The target is a bacterial YdhG-like domain-containing protein.

Target sequence: MELTSDSKVDEVFKSYPKEVKQQMLHLRKLVLKTASEIEDLEILEETLKWGEPSYVTKHGSTLRMDWKQKNPEQYAMYFKCTSKLVETFKVVFKDKFNFEKSRAILFNLDEKIPETELKECITMALTYHKIKQLPLLGT

Starting nanobody, numbered sequentially along the chain: QLQLVESGGGLVQAGGSMRLSCAASRNIDFYRVGWHRQAPGKQRELVAKIFYAAIIYADSVKGRFTISRDNTKNTVYLQMNSLKVEDTAVYYCAAQEGLQSPPYWGQGTQVTVSS

Backbone model:
Amino acid sequence: MELTSDSKVDEVFKSYPKEVKQQMLHLRKLVLKTASEIEDLEILEETLKWGEPSYVTKHGSTLRMDWKQKNPEQYAMYFKCTSKLVETFKVVFKDKFNFEKSRAILFNLDEKIPETELKECITMALTYHKIKQLPLLGT
Amino acid sequence: QLQLVESGGGLVQAGGSMRLSCAASRNIDFYRVGWHRQAPGKQRELVAKIFYAAIIYADSVKGRFTISRDNTKNTVYLQMNSLKVEDTAVYYCAAQEGLQSPPYWGQGTQVTVSS
Repeated sequence: MELTSDSKVDEVFKSYPKEVKQQMLHLRKLVLKTASEIEDLEILEETLKWGEPSYVTKHGSTLRMDWKQKNPEQYAMYFKCTSKLVETFKVVFKDKFNFEKSRAILFNLDEKIPETELKECITMALTYHKIKQLPLLGT
Repeated sequence: QLQLVESGGGLVQAGGSMRLSCAASRNIDFYRVGWHRQAPGKQRELVAKIFYAAIIYADSVKGRFTISRDNTKNTVYLQMNSLKVEDTAVYYCAAQEGLQSPPYWGQGTQVTVSS
């Protein structure tokens, strides 16, 4: 896997408040690790979309992450709301995650992330167009 | 490596019930676990699959079979009700850790439904 990264992404991660910076870096690490484990994924693009760290692959749906000052006790991973992603995550994982509508997984600052389950969500996003026709995205 | 052992098969009359068990040698909470079956002269087919809260059944068994799991025992069950002669097959347990990993298979258990 080849990573192409916009240098401005590092600046965004450095700019997060101390209270959430490690949580955001952990999400970044999980995305990078998960992408490296996907057999046929050649290029992962790490960039900014509307100021948010964003992850793009040839056959995926764009995955984003951010922390917002207006909700300082939460951070989130975002998925395209018109995809089947969050809808599927709700069915498969139910109460393993807190969701916002059809667009996000929400995390509280002090919660332990279900890493194995989140890596499944990341995989589904980064390979979305290869699996979107499968029942429950190939679960 | 992961080992899967099926049990609970045998002979049963049509209309009867039977429960199969698949015991794993270690934790399978993160696995896609399913039951497949193979009748004589036919290809192996999916019967039921469970992954977290997601459950899928073959059309031929919907409403009659129920898959469940007990993660404290590393065991997955197939409850088979209203059995038909057509359900006669060797039933195999399969567990797959990731979408791109090959599944592990058990050795199978025979289910024979008599009229």

Every structure and every effect on binding described here is computed, not measured.

## Mutant 1: position 30

The substitution is F to L at position 30, in the binder's CDR1 loop, where phenylalanine rests against target T116. The mutant is predicted to bind far worse than the start, which remains the current lead. No reliable complex emerges. Leucine is also hydrophobic, so the flat ring may be what matters.

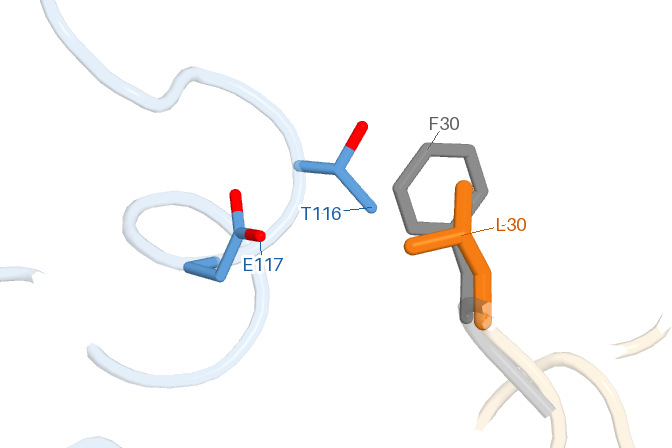
F to L at position 30 near target T116 and E117, with the old side chain gray, the new one orange and target residues blue. Throughout, dashed lines are the polar contacts of just the one model drawn; only those that persist from model to model count as bonds in the text.

## Mutant 2: position 53

Next is A to V at position 53, in CDR2. This alanine touches target K94 and makes a backbone-to-backbone hydrogen bond with target V92. Predicted binding is greatly reduced, and the binder's placement becomes uncertain. Backbone pairing requires a close approach, which a branched side chain probably obstructs.

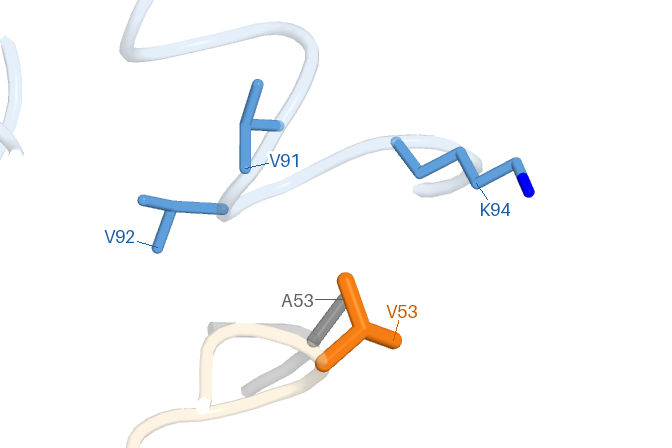
A to V at position 53, with target V91, V92 and K94.

## Mutant 3: position 98

In CDR3, G to K at position 98 replaces a glycine with no consistent target contact. The mutant ranks higher and becomes the current lead. The lysine only grazes target E37, while binder L99 gains contact with target I131. Charge attraction may contribute, or replacing flexible glycine may steady the loop.

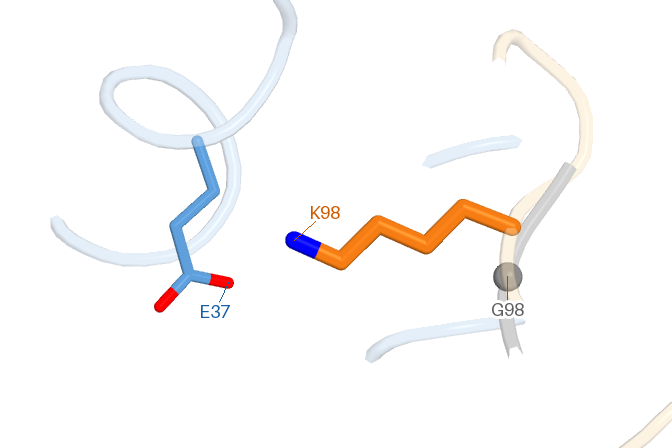
G to K at position 98, with target E37.

## Mutant 4: position 54

A to F at position 54 enlarges a CDR2 side chain that lies against target V92. The substitution is predicted to be very harmful. No dependable binding arrangement is found, plausibly because a phenyl ring cannot fit where a methyl group sits.

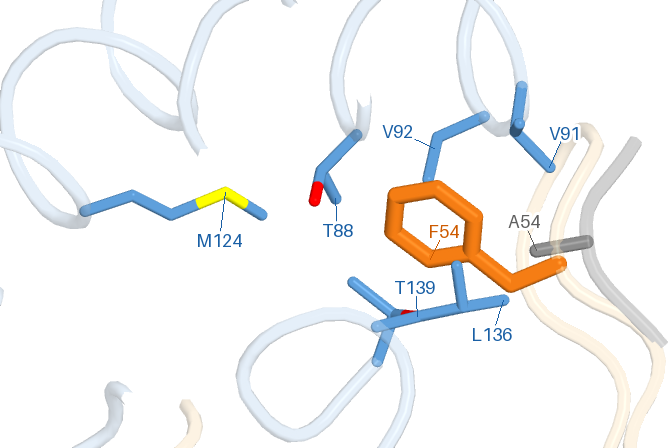
A to F at position 54, overlaid on the current lead's pose, with target V92, L136 and T139.

## Mutant 5: position 52

The substitution is Y to I at position 52, in CDR2. The tyrosine contacts target V92, F93, K96 and E117, and hydrogen-bonds to that glutamate. This mutant comes out far behind in the prediction and cannot be placed reliably. Isoleucine has neither the broad ring nor the hydroxyl, suggesting that hydrophobicity alone is insufficient.

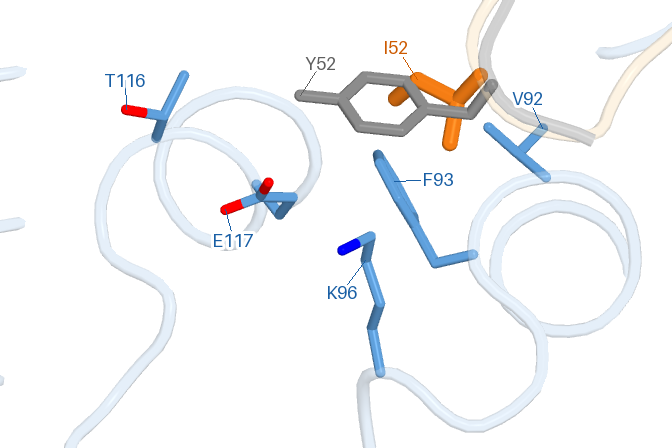
Y to I at position 52, overlaid on the current lead's pose, with target V92, F93, K96 and E117.

## Mutant 6: position 49

K to T at position 49 shortens a CDR2 residue that touches target T139 and hydrogen-bonds to its backbone. Predicted binding is essentially unchanged, and the current lead keeps lysine. Threonine only brushes T139, and binder L99 loses contact with target I131. Neither that contact nor the hydrogen bond appears essential.

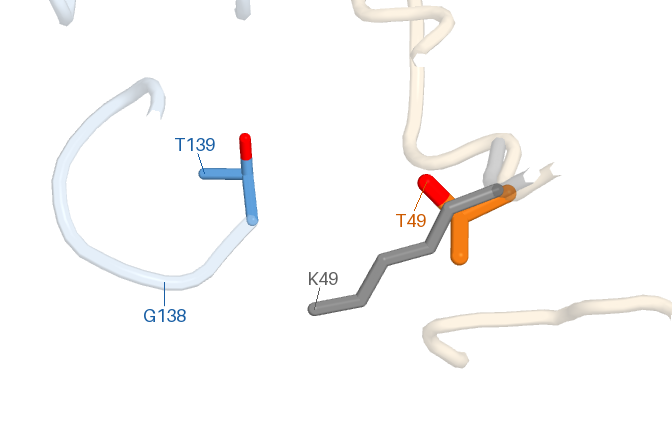
K to T at position 49, with target G138 and T139.

## Mutant 7: position 52

Y to R at position 52 puts a positive charge in place of the ring lying against target V92, F93, K96 and E117. The mutant ranks far lower, with no trustworthy bound structure. Arginine could in principle pair with E117, but it may fit the nonpolar surface poorly or be repelled by K96.

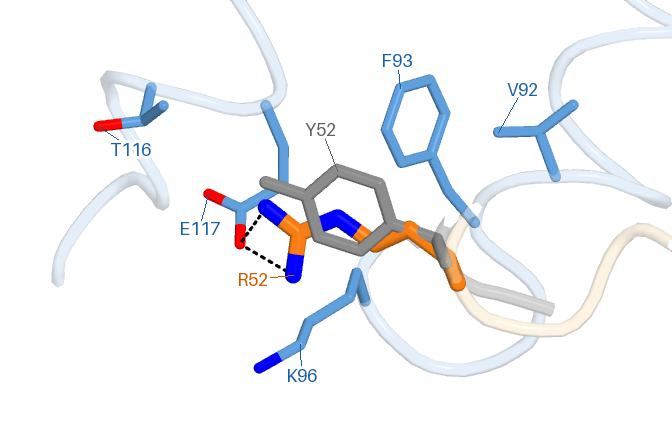
Y to R at position 52, with target F93, K96 and E117.

## Mutant 8: position 52

Y to S at position 52 keeps a hydroxyl but removes the ring that contacts target V92 and F93. The result is predicted to bind much worse, and its position on the target is unresolved. Serine is probably too short to cover that surface or reach target E117.

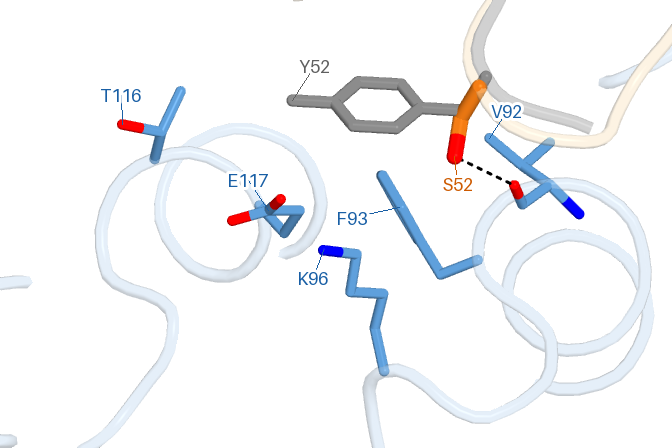
Y to S at position 52, with target V92, F93 and E117.

## Mutant 9: position 32

The substitution is R to Q at position 32, in CDR1. On the target, this arginine forms a salt bridge with E120, hydrogen-bonds to the G138 backbone and touches T139. Predicted binding is sharply reduced. The binder adopts a different pose, with glutamine just skimming target E2 and L3, which suggests that arginine anchors the original orientation.

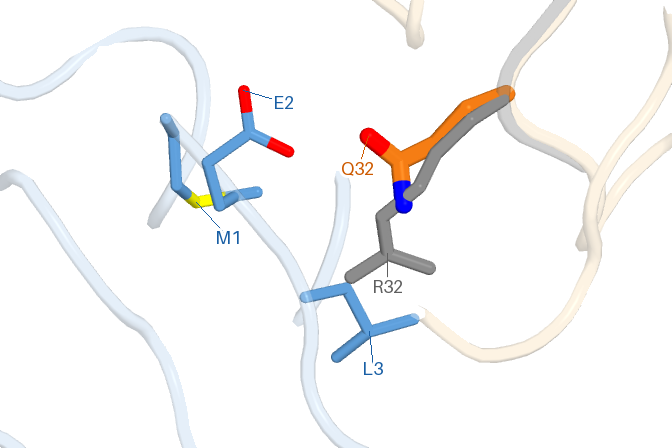
R to Q at position 32, with the old binder overlaid on the new pose beside target M1, E2 and L3.

## Mutant 10: position 52

Y to G at position 52 removes the whole side chain that meets target V92, F93, K96 and E117. This is predicted to be highly harmful, and no convincing complex forms. Lost packing and hydrogen bonding are likely causes, perhaps compounded by a looser loop.

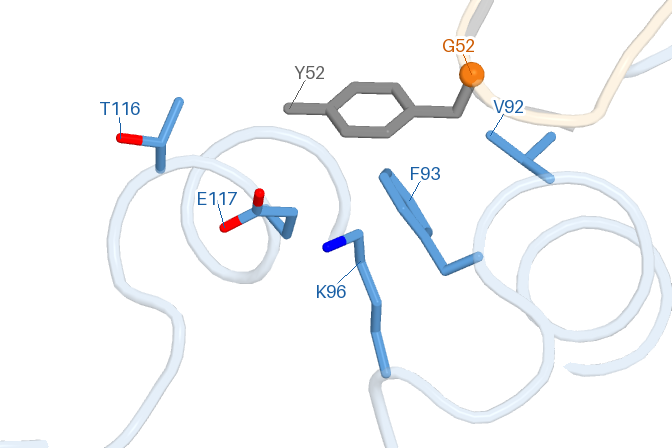
Y to G at position 52, overlaid on the current lead's pose, with target V92, F93, K96 and E117.

## Mutant 11: position 30

F to H at position 30 exchanges the ring touching target T116 for a smaller, more polar one. The mutant is predicted to bind far better and becomes the current lead, carrying K98 with it. Histidine touches the same threonine, so the contacts do not explain the gain. Given the leucine result, a flat ring with some polarity may suit this polar neighbor.

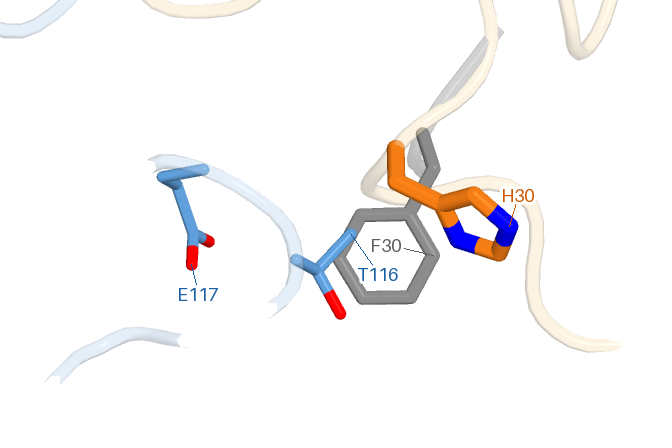
F to H at position 30, with target T116 and E117.

## Mutant 12: position 32

R to T at position 32 replaces the arginine that pairs with target E120 and lies against target T139. The mutant ranks far below the current lead. Threonine makes no lasting target contact, presumably lacking both the reach and the charge to engage E120.

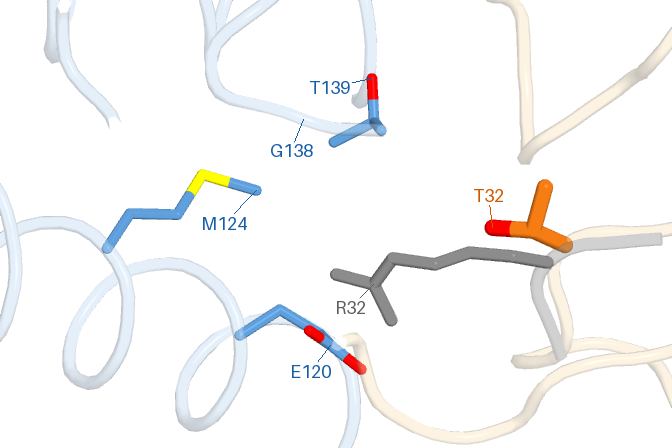
R to T at position 32, with target E120, G138 and T139.

## Mutant 13: position 99

In CDR3, L to E at position 99 introduces an acid where leucine rests against target G138. Predicted binding falls steeply, leaving no well-defined pose. A carboxylate is costly to remove from water, and the chain-end carboxylate of nearby target T139 might also repel it.

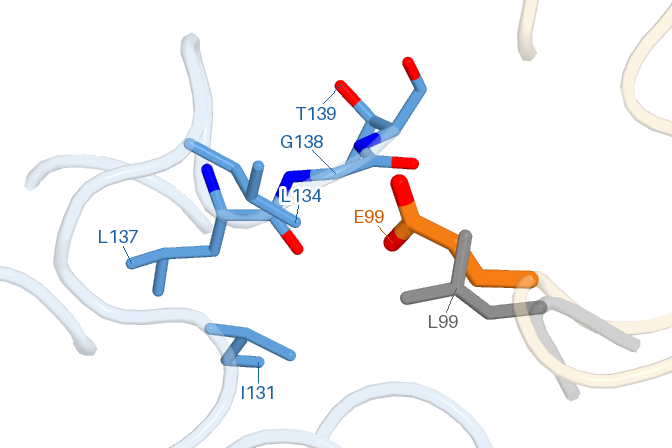
L to E at position 99, overlaid on the current lead's pose, with target I131, G138 and T139.

## Mutant 14: position 51

F to L at position 51 alters a CDR2 residue nestled against target V92, E120 and T139. In the prediction, this mutant comes out far behind. Its binding geometry is uncertain, but the smaller leucine probably cannot span those residues as the ring does.

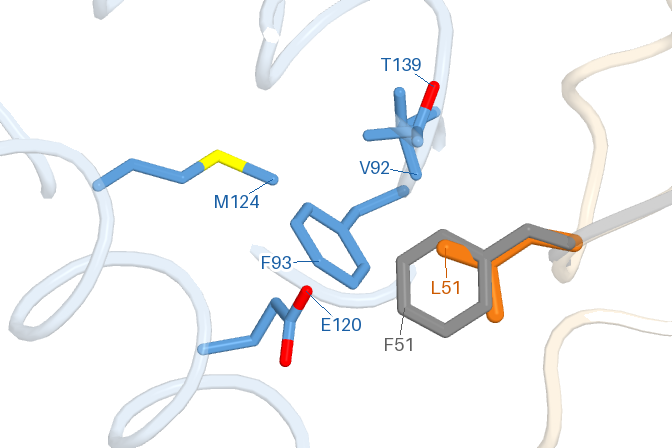
F to L at position 51, with target V92, E120 and T139.

## Mutant 15: position 100

Q to L at position 100 replaces a CDR3 glutamine in only faint contact with target I38 and E39. The substitution is predicted to be helpful and joins H30 and K98 in the current lead. Leucine settles against target K130 and I131, while binder L99 gains contacts with target T123 and M124. The neighboring leucines likely form a hydrophobic patch against this helical surface, including the hydrocarbon stretch of the K130 side chain.

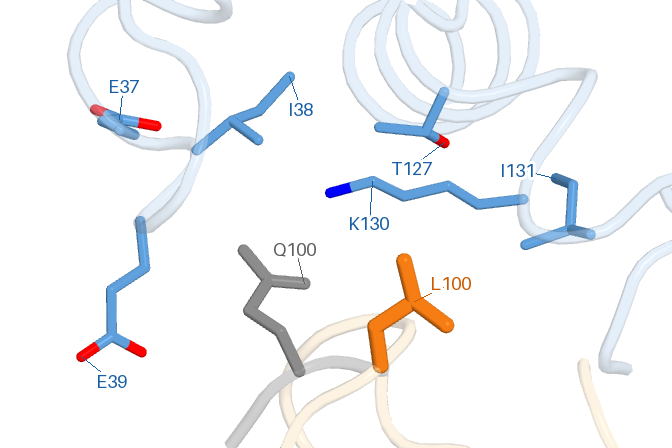
Q to L at position 100, with target I38, E39, K130 and I131.

## Mutant 16: position 52

Y to L at position 52 places an aliphatic side chain where tyrosine meets target V92, F93, K96 and E117. The mutant is predicted to bind much worse. Leucine retains only the F93 contact, and the hydrogen bond to E117 disappears. Together, the substitutions here suggest a need for both an aromatic surface and a polar tip.

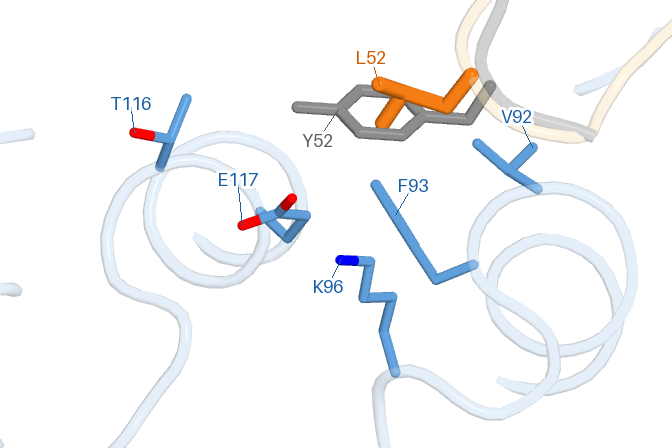
Y to L at position 52, with target V92, F93, K96 and E117.

## Mutant 17: position 100

L to E at position 100 puts a negative charge where leucine contacts target K130 and I131. The mutant ranks lower. Glutamate finds no steady partner, despite the nearby lysine. Binder L99 also loses target T123 and M124, and binder R32 loses target T139, so the leucine may help seat other parts of the interface.

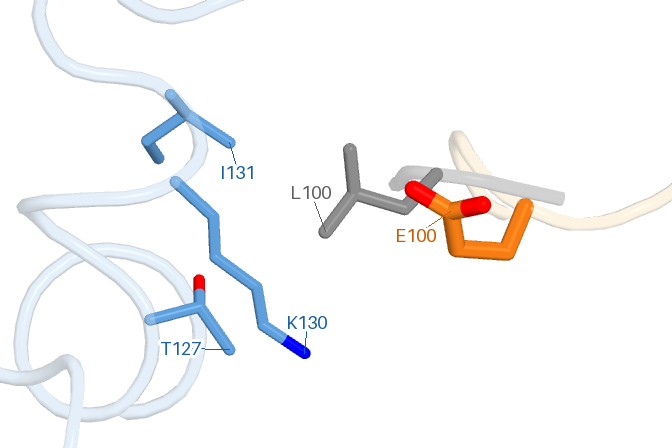
L to E at position 100, with target T127, K130 and I131.

## Mutant 18: position 32

R to D at position 32 reverses the charge of the residue that engages target E120, G138 and T139. Predicted binding is severely reduced, and no credible pose results. Like glutamine and threonine, aspartate lacks the long, positive side chain that seems necessary, and it may also repel E120.

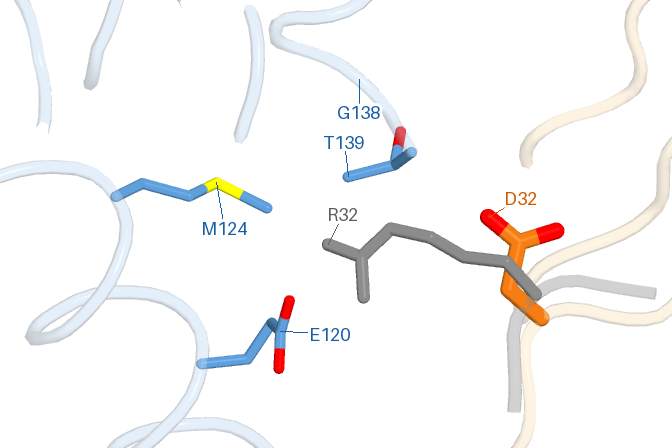
R to D at position 32, with target E120, G138 and T139.

## What this target wants

The best design overall is mutant 15, which combines F to H at position 30, G to K at position 98 and Q to L at position 100. It is predicted to bind far better than the start, and its interface is modelled with confidence.

Its sequence: QLQLVESGGGLVQAGGSMRLSCAASRNIDHYRVGWHRQAPGKQRELVAKIFYAAIIYADSVKGRFTISRDNTKNTVYLQMNSLKVEDTAVYYCAAQEKLLSPPYWGQGTQVTVSS

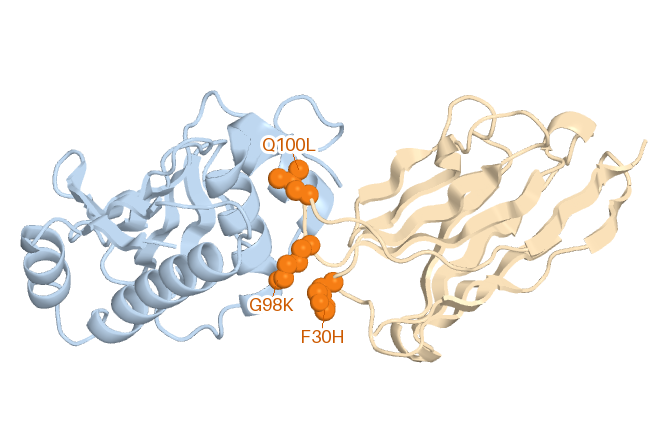
The final complex, with the target pale blue, the binder pale orange and side chains that differ from the start as orange spheres.

In CDR1, the predictions favor arginine at position 32, whose length and positive charge suit target E120. At position 30, beside target T116, they prefer the polar ring of histidine to phenylalanine, and either ring to leucine.

In CDR2, they favor aromatic residues followed by small ones. Binder F51 spans target V92, E120 and T139, while binder Y52 covers the surface around target F93 and hydrogen-bonds to E117 on the target. Alanines at positions 53 and 54 apparently allow a close approach to target V92. Position 49 is more forgiving, accepting lysine or threonine.

In CDR3, they favor lysine over glycine at position 98, and hydrophobic leucines at positions 99 and 100 facing target T123, M124, K130 and I131.

The changes to avoid, according to these predictions, are shortening and neutralizing or reversing binder R32, removing the rings at positions 30, 51 or 52, adding bulk at 53 or 54, and placing an acid at 99 or 100.